# An antibody Fv against a bacterial DUF4426 domain-containing protein

The target is a bacterial DUF4426 domain-containing protein: MNTSRILCFLFLCMYSKVTPAAQYLDHGEHRIHYTTFSSMIIPPDVAKAHNIVRSEQRVILNLSVLKLDQSIPVLISGHVTNLLNQRFKLTFNEVVESDALYYLAHHQALEHDTLRYDILVKLTTDEAVPIKFLRRYD

The starting antibody Fv is: VH: EVQLVQSGAEVKKPGASVKVSCKASGYIHRSYLFSWVRQAPGQRLEWMGYIFIYDDTTKYNEKFTGRVTITRDTSASTAYMELSSLRSEDTAVYYCARKRFAASTSDDDAGDYWGQGTLVTVSS VL: DIQMTQSPSSLSASVGDRVTITCRASQDIFEFLNWYQQKPGKAPKLLLYYTDELQSGVPSRFSGSGSGTDYTLTISSLQPEDFATYFCQQDFKSPWTFGGGTKVEIK

Backbone model:
């Protein structure tokens, strides 16, 4: 397993000041991290291992939930809606890397698009946490 | 491929307890859960509860809370469901399933796998 | 509890027919809706999860759709092995609940 490449990827997503995408939401003892980034920044062999198509129009959404600084399993549903009110369901694929557990979804974003994200994170406590944000592309 | 093998059929008297085992054939990632579901003759499926492999967190259908206990043995990839204070209406086939908590995963062996079922008959 | 209502309770169809089964939840379940097939004396078999995601090894003639409270399973061209009982299940909120089932019989 390429732990250093995955940790480097997570570090870039969490600490990037160039992308406005990295955020977190606190809910009780849980911290929900979420970020978006271009699929083009993913190394080709990492993208292949996770069946991610790299393209200029393909955006990756990464989500992780921490409880007491440890990542935990969650259930996630979500949609993105473009400026034309076209609504696309997000499917989150769970990724397990050493001690890290995170969730990847991907979707198209056309040039000059603004996407509305509506995400629902279901915790093991049966509590549902909504996450809503906007992202502009190009 | 993961296979789940359940313990054999049981005949019990009212007031007794039953403990059904469910052994998985291999390693199960910590992000999965074991779910228990029963089906009485001619009735719909009824969810009883689950146990997360990650931390043994359990959730129970309130209909069975106080009577059902779900546990597992981490060393043997085995889950257990114990139902106490049995009544005749508890006569059913009891299924275990390994279920993804996540909607999807990169794990090729991520399918929803069910045991063969265990008939529990409660009669005088 | 979230009530799951299936329609129809049974139907008769011929090989090659398009079959549509509906499932209604008593409240929004945010697409956390699964479809199962069950044959007599057998454990349920997962067909679709998260409304429209096809389980591995399930033929593409099975498809799902829906949002909010209303969901649909479609079999585009019924095959002999598809005669079974089909039911929906929500896994949004405890207790996870199942529909009453739809028995698909040969005409």
């Amino acid at each position: 397993m390429n732990t250093s490449r995955i940790l480097c990827f997570l570090f870039l997503c969490m600490y990037s000041k160039v992308t406005p995408a990295a955020q977190y939401l606190d809910h009780g003892e849980h911290r929900i991290h979420y970020t978006t980034f271009s699929s083009m920044i993913i190394p080709p062999d990492v993208a292949k291992a996770h069946n991610i198509v790299r393209s200029e129009q393909r955006v990756i959404l990464n989500l992780s939930v921490l409880k007491l600084d440890q990542s935990i399993p969650v259930l996630i549903s979500g949609h993105v809606t473009n400026l034309l009110n076209q609504r696309f369901k997000l499917t989150f694929n769970e990724v397990v890397e050493s001690d890290a557990l995170y969730y990847l979804a991907h979707h198209q974003a056309l040039e000059h698009d603004t996407l509305r994200y509506d995400i629902l994170v279901k915790l093991t406590t049966d509590e549902a946490v909504p996450i809503k944000f906007l992202r502009r592309y190009d | 491929e993961v296979q789940l093998v359940q313990s054999g059929a049981e005949v019990k008297k009212p007031g007794a307890s039953v403990k059904v085992s469910c052994k998985a054939s291999g390693y199960i990632h910590r992000s999965y859960l074991f779910s228990w579901v029963r089906q009485a003759p001619g009735q719909r499926l009824e969810w009883m509860g689950y146990i997360f492999i990650y931390d043994d967190t359990t959730k129970y259908n309130e209909k069975f809370t106080g009577r059902v206990t779900i546990t597992r043995d981490t060393s043997a990839s085995t889950a257990y469901m114990e139902l106490s204070s049995l009544r005749s209406e508890d006569t059913a086939v009891y299924y275990c399933a390994r279920k993804r908590f996540a909607a999807s995963t990169s794990d090729d062996d991520a399918g929803d796998y069910w045991g063969q079922g265990t008939l529990v008959t409660v009669s005088s | 509890d979230i009530q799951m209502t299936q329609s129809p309770s049974s139907l008769s169809a011929s090989v090659g027919d398009r079959v549509t089964i509906t499932c209604r939840a008593s409240q929004d379940i945010f697409e956390f809706l699964n479809w199962y097939q069950q044959k007599p004396g057998k454990a349920p078999k997962l067909l679709l999860y998260y409304t429209d995601e096809l389980q591995s090894g399930v033929p593409s003639r099975f498809s799902g759709s829906g949002s909010g409270t209303d969901y649909t399973l479609t079999i585009s061209s019924l095959q002999p092995e598809d005669f079974a009982t089909y039911f929906c299940q929500q896994d949004f909120k405890s207790p996870w609940t199942f529909g009453g089932g739809t028995k698909v019989e040969i005409k």

All complexes described here are computer models, and the outcomes drawn from them are predictions, not measurements.

## CDR-H3 and neighbouring CDR-L3

The first round makes the substitution H:F101Y, which ranks better than the starting design. (H: and L: mark the antibody's heavy and light chains, target residues have no prefix, and each chain is numbered sequentially.) H:Phe101 lies against Pro73, Val74, Leu75, Leu123 and Thr124. Tyrosine keeps most of this packing and meets Leu123 through a hydrogen bond to its backbone instead. The backbones of H:Thr105 and H:Ser106 also gain bonds to Asn93. A ring with a polar tip appears to suit this largely nonpolar patch, and the variant becomes the working design.

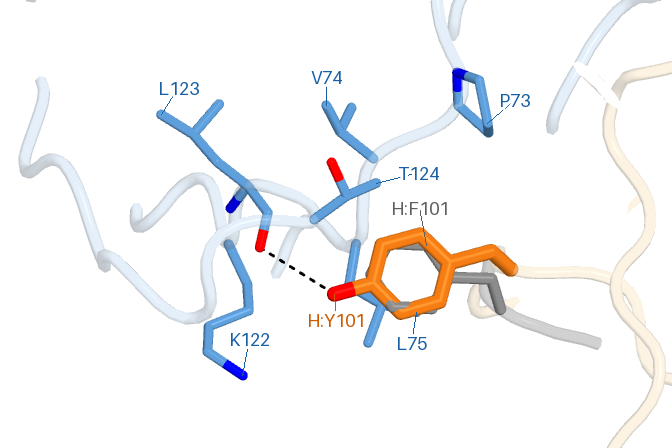
H:F101Y beside Pro73, Val74, Leu75, Lys122, Leu123 and Thr124, with the old side chain gray, the new one orange and target residues blue. Here and below, any dashes link polar atoms that lie close in one sampled model; the discussion ignores those that don't recur across predictions.

With H:A103E + H:S104Q, predicted affinity decreases. Glutamate, like the alanine before it, only grazes the target. H:Ser104 hydrogen-bonds to Asn93 and pairs its backbone with that of Glu94, whereas glutamine does neither, and the neighbouring backbone bonds to Asn93 disappear too. Longer side chains may keep the loop from lying close to this strand, though neither substitution can be blamed alone. Both are discarded.

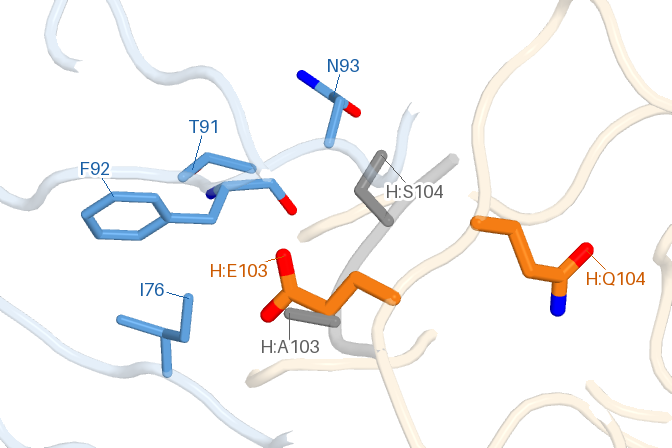
H:A103E + H:S104Q with Ile76, Thr91, Phe92 and Asn93.

The next round combines H:A103S + L:W96Y, and predicted binding is stronger. Serine turns alanine's slight contact into a hydrogen bond with the backbone of Ile76. L:Trp96 has no steady partner, but tyrosine bonds to Lys122 and Asp126 and rests against the latter. H:Tyr101 now bonds to Lys122 as well, while L:Glu53 lets go of Thr91. Each new hydroxyl finds a polar partner, so either or both could account for the gain. The pair joins the working design.

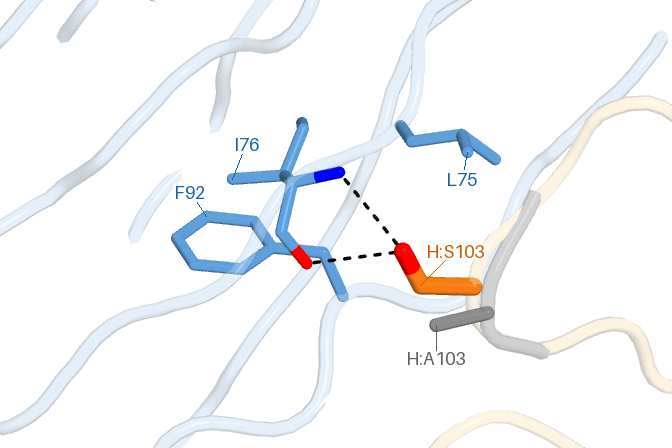
H:A103S beside Leu75, Ile76 and Phe92.

## The heavy-chain loops and CDR-L1

For H:S31G + H:F52D, predicted affinity is far lower than that of the working design. Glycine gives up the hydrogen bond from H:Ser31 to Glu94 and its packing against Leu101. Aspartate makes no lasting contact where H:Phe52 leans on Thr124. New bonds from H:Tyr50 and H:Ser103 evidently fail to compensate. A more flexible loop and a charge in place of an aromatic ring are both plausible costs, and neither change is kept.

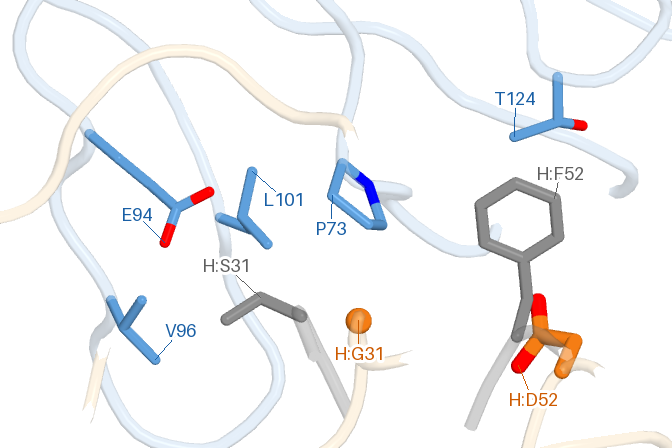
H:S31G + H:F52D with Pro73, Glu94, Val96, Leu101 and Thr124.

H:Y101W + L:F32S ranks worse and is set aside. Tryptophan makes a backbone bond with Leu75 but packs toward Lys122, Leu123 and Thr124, leaving the stretch from Pro73 to Leu75 that tyrosine covers. L:Ser32 offers a hydrogen bond to Lys122 in exchange for phenylalanine's broad contact with Leu75, Ile76, Ser77 and Lys122. The antibody also shifts on the target. Reduced cover of the nonpolar surface around Leu75, to which both substitutions contribute, is a likely cause.

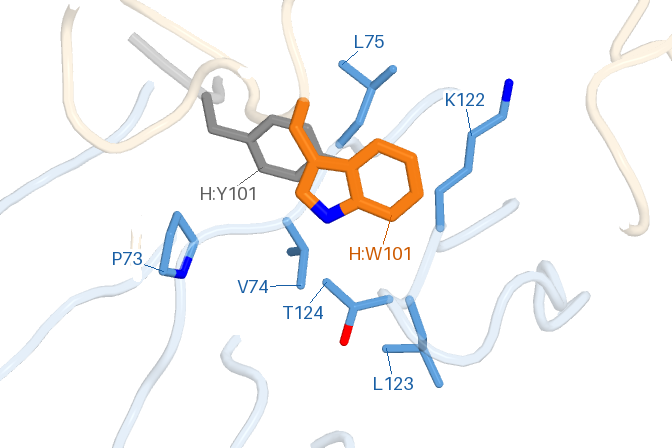
H:Y101W among Pro73, Val74, Leu75, Lys122, Leu123 and Thr124.

H:S31Y leaves predicted affinity about the same. The serine's bond to Glu94 gives way to ring packing against Pro73, Val96 and Leu101, while adjacent H:Arg30 loses its bonds to Ser71 and Asp99. Added nonpolar contact seems to balance lost polar contact. The working design keeps serine.

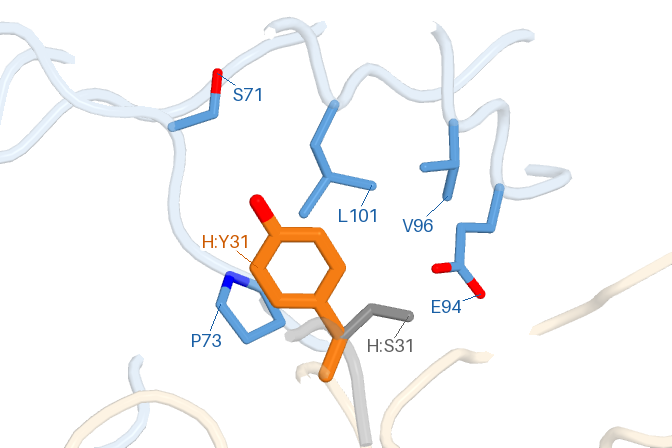
H:S31Y with Ser71, Pro73, Glu94, Val96 and Leu101.

The following round, H:D55N, ranks about level with the working design and is not adopted. Aspartate only brushes Lys67, and asparagine has no consistent contact. With no salt bridge to lose, the charge appears to matter little.

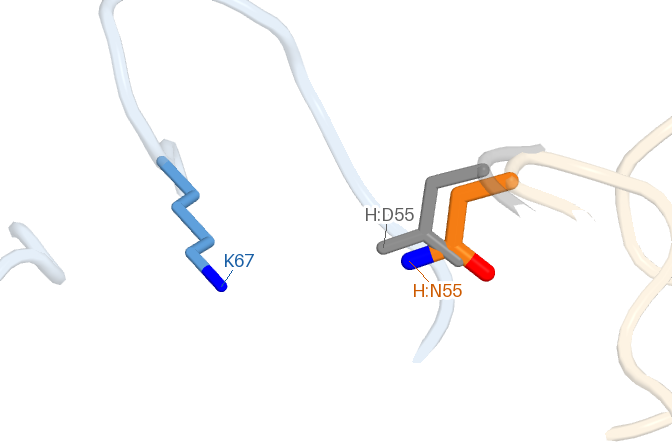
H:D55N near Lys67.

With H:S106D + L:F32W, predicted binding is much weaker. H:Asp106 retains the backbone bond to Asn93 but loses the one made by serine's hydroxyl. L:Trp32 still covers Leu75, Ile76 and Ser77 but no longer Lys122, and the backbone of L:Phe30 loses its bond to Ser77. A carboxylate cannot donate a hydrogen bond as serine can, and the larger indole may fit poorly. The round does not separate these effects, and both substitutions are dropped.

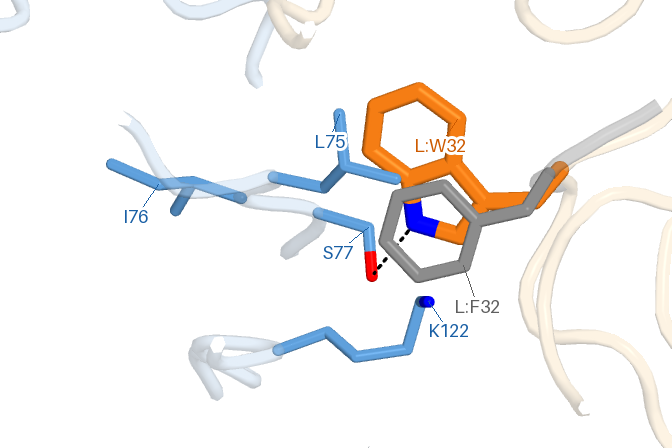
L:F32W against Leu75, Ile76, Ser77 and Lys122.

## Around CDR-H2 and CDR-L2

H:H29D + H:Y54L is comparable to the working design by the score. Aspartate largely withdraws from Val96, which histidine packs against. Leucine keeps the contact of H:Tyr54 with Ile72 but gives up Pro73 and Thr124, including the hydrogen bond to the latter. H:Phe52 picks up Pro73, which may offset part of the loss. The working design is unchanged.

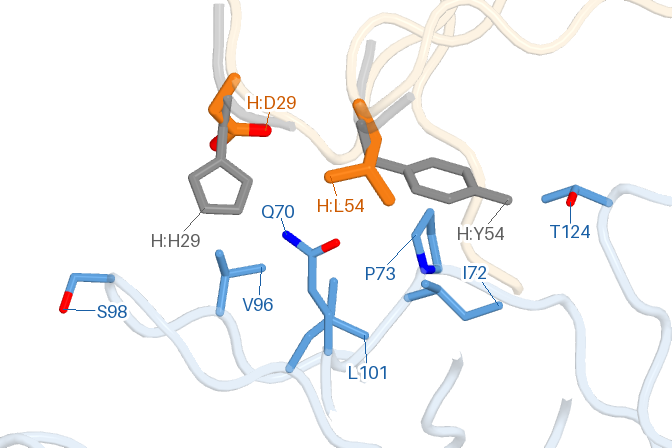
H:H29D + H:Y54L with Gln70, Ile72, Pro73, Val96, Ser98, Leu101 and Thr124.

After H:F52L + H:D55N, predicted affinity is lower, and the pair is rejected. Leucine still touches Thr124, and asparagine again lacks a partner. Nearby, H:Tyr54 loses its hold on Thr124, and H:Lys59 stops packing against Asp126. Because H:D55N alone is neutral, H:F52L is the likelier cause. The flat ring may help position its neighbours in a way that a branched side chain cannot.

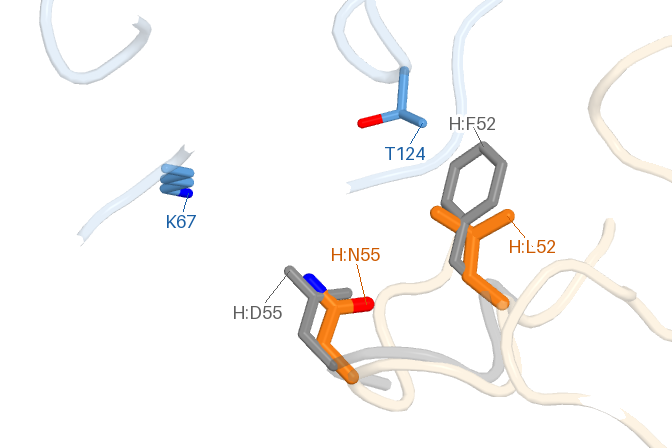
H:F52L + H:D55N with Lys67 and Thr124.

L:Y50F makes little difference to predicted binding, and tyrosine stays. Phenylalanine remains against Ser77 and Lys89 but lacks the packing with Thr91 and the hydrogen bonds to Lys89 and the Leu90 backbone. The bond from H:Tyr101 to Lys122 also goes. These bonds seem to bring little net benefit, perhaps because water can satisfy the same groups.

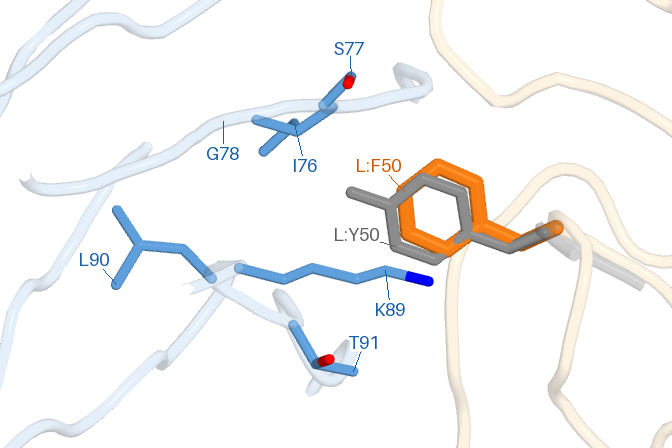
L:Y50F beside Ile76, Ser77, Gly78, Lys89, Leu90 and Thr91.

## CDR-L3 and CDR-H2 along Lys122 to Ala128

L:F92W is inferior by the score and is not retained. Tryptophan preserves phenylalanine's contacts with Lys122 and Ala128, reaches Leu120, and bonds to Lys122 through its backbone. However, Lys122 loses both its packing with L:Phe32 and its hydrogen bond with L:Tyr96. The bigger ring apparently gains its own contacts at the expense of more useful ones.

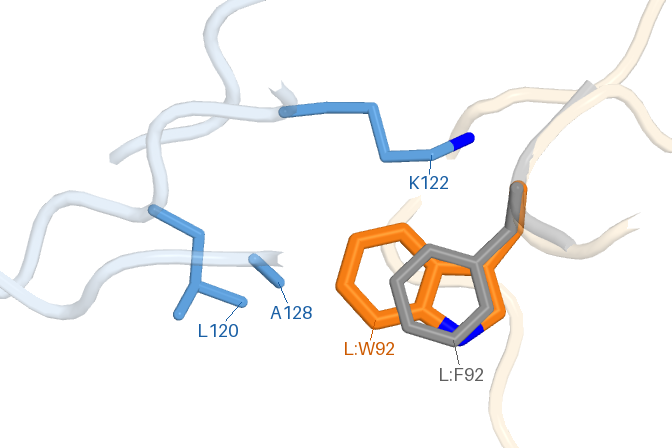
L:F92W with Leu120, Lys122 and Ala128.

For H:Y54F + H:T57E, predicted affinity is essentially unchanged. Phenylalanine keeps tyrosine's packing against Ile72, Pro73 and Thr124 without the hydrogen bond to Thr124, again suggesting that this hydroxyl is dispensable. Neither H:Thr57 nor its glutamate replacement engages the target steadily. The pair is not carried forward.

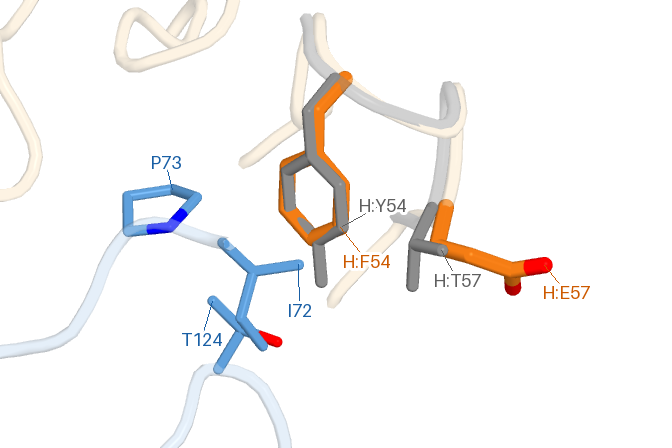
H:Y54F + H:T57E with Ile72, Pro73 and Thr124.

L:K93Y ranks worse than the working design. Lysine makes only glancing contact with Asp126, as tyrosine does with Lys122, so the direct contacts do not explain the result. The effect may be indirect: the bonds from H:Tyr101 to Lys122 and from the L:Phe30 backbone to Ser77 vanish, although L:Y50F loses the former without penalty. Lysine stays.

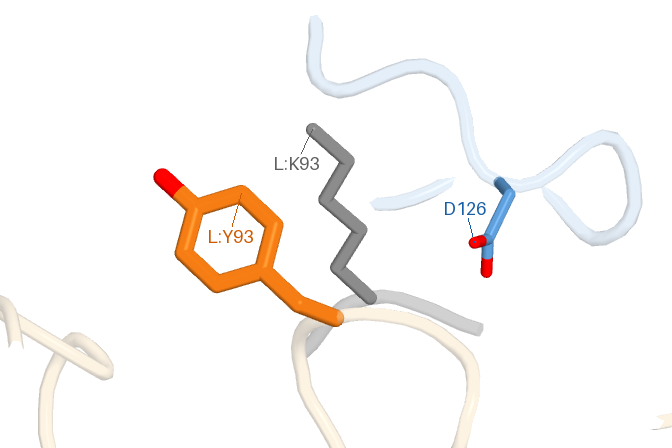
L:K93Y near Asp126.

## The interface as a whole

The best design overall carries H:F101Y + H:A103S + L:W96Y, ranks better than the start, and has a confidently predicted interface.

Its sequence is: VH: EVQLVQSGAEVKKPGASVKVSCKASGYIHRSYLFSWVRQAPGQRLEWMGYIFIYDDTTKYNEKFTGRVTITRDTSASTAYMELSSLRSEDTAVYYCARKRYASSTSDDDAGDYWGQGTLVTVSS VL: DIQMTQSPSSLSASVGDRVTITCRASQDIFEFLNWYQQKPGKAPKLLLYYTDELQSGVPSRFSGSGSGTDYTLTISSLQPEDFATYFCQQDFKSPYTFGGGTKVEIK

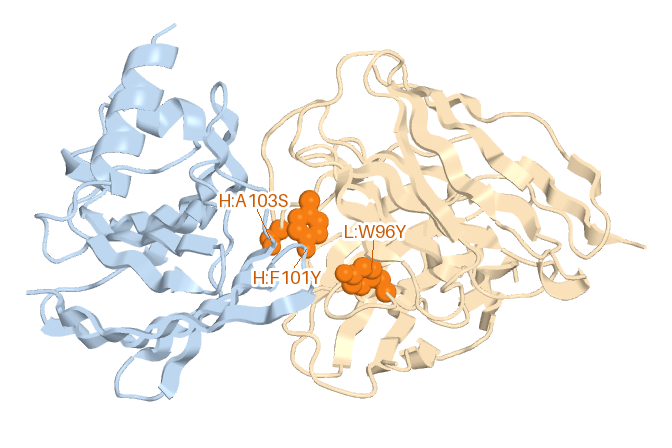
The final complex, with the target pale blue, the antibody pale orange and the side chains of H:F101Y + H:A103S + L:W96Y as orange spheres.

The predictions favor single aromatic rings over the surface around Leu75 and Lys122, supplied by H:Tyr101, L:Phe32 and L:Phe92, with H:Phe52 beside Thr124. They favor small hydroxyl side chains in CDR-H3, where H:Ser104 and H:Ser106 follow the strand at Asn93 and Glu94. H:Ser103 at the Ile76 backbone and L:Tyr96 at Lys122 and Asp126 are favored as a pair. The hydroxyls of H:Tyr54 and L:Tyr50 and the charge of H:Asp55 appear optional, and H:Ser31 can give way to tyrosine.

The models disfavor tryptophan in place of L:Phe92, tyrosine in place of L:Lys93 and, probably, removal of the H:Phe52 ring. On the evidence of paired substitutions only, they also argue against longer or acidic replacements for the CDR-H3 serines, glycine in place of H:Ser31, and large changes in size at H:Tyr101 or L:Phe32.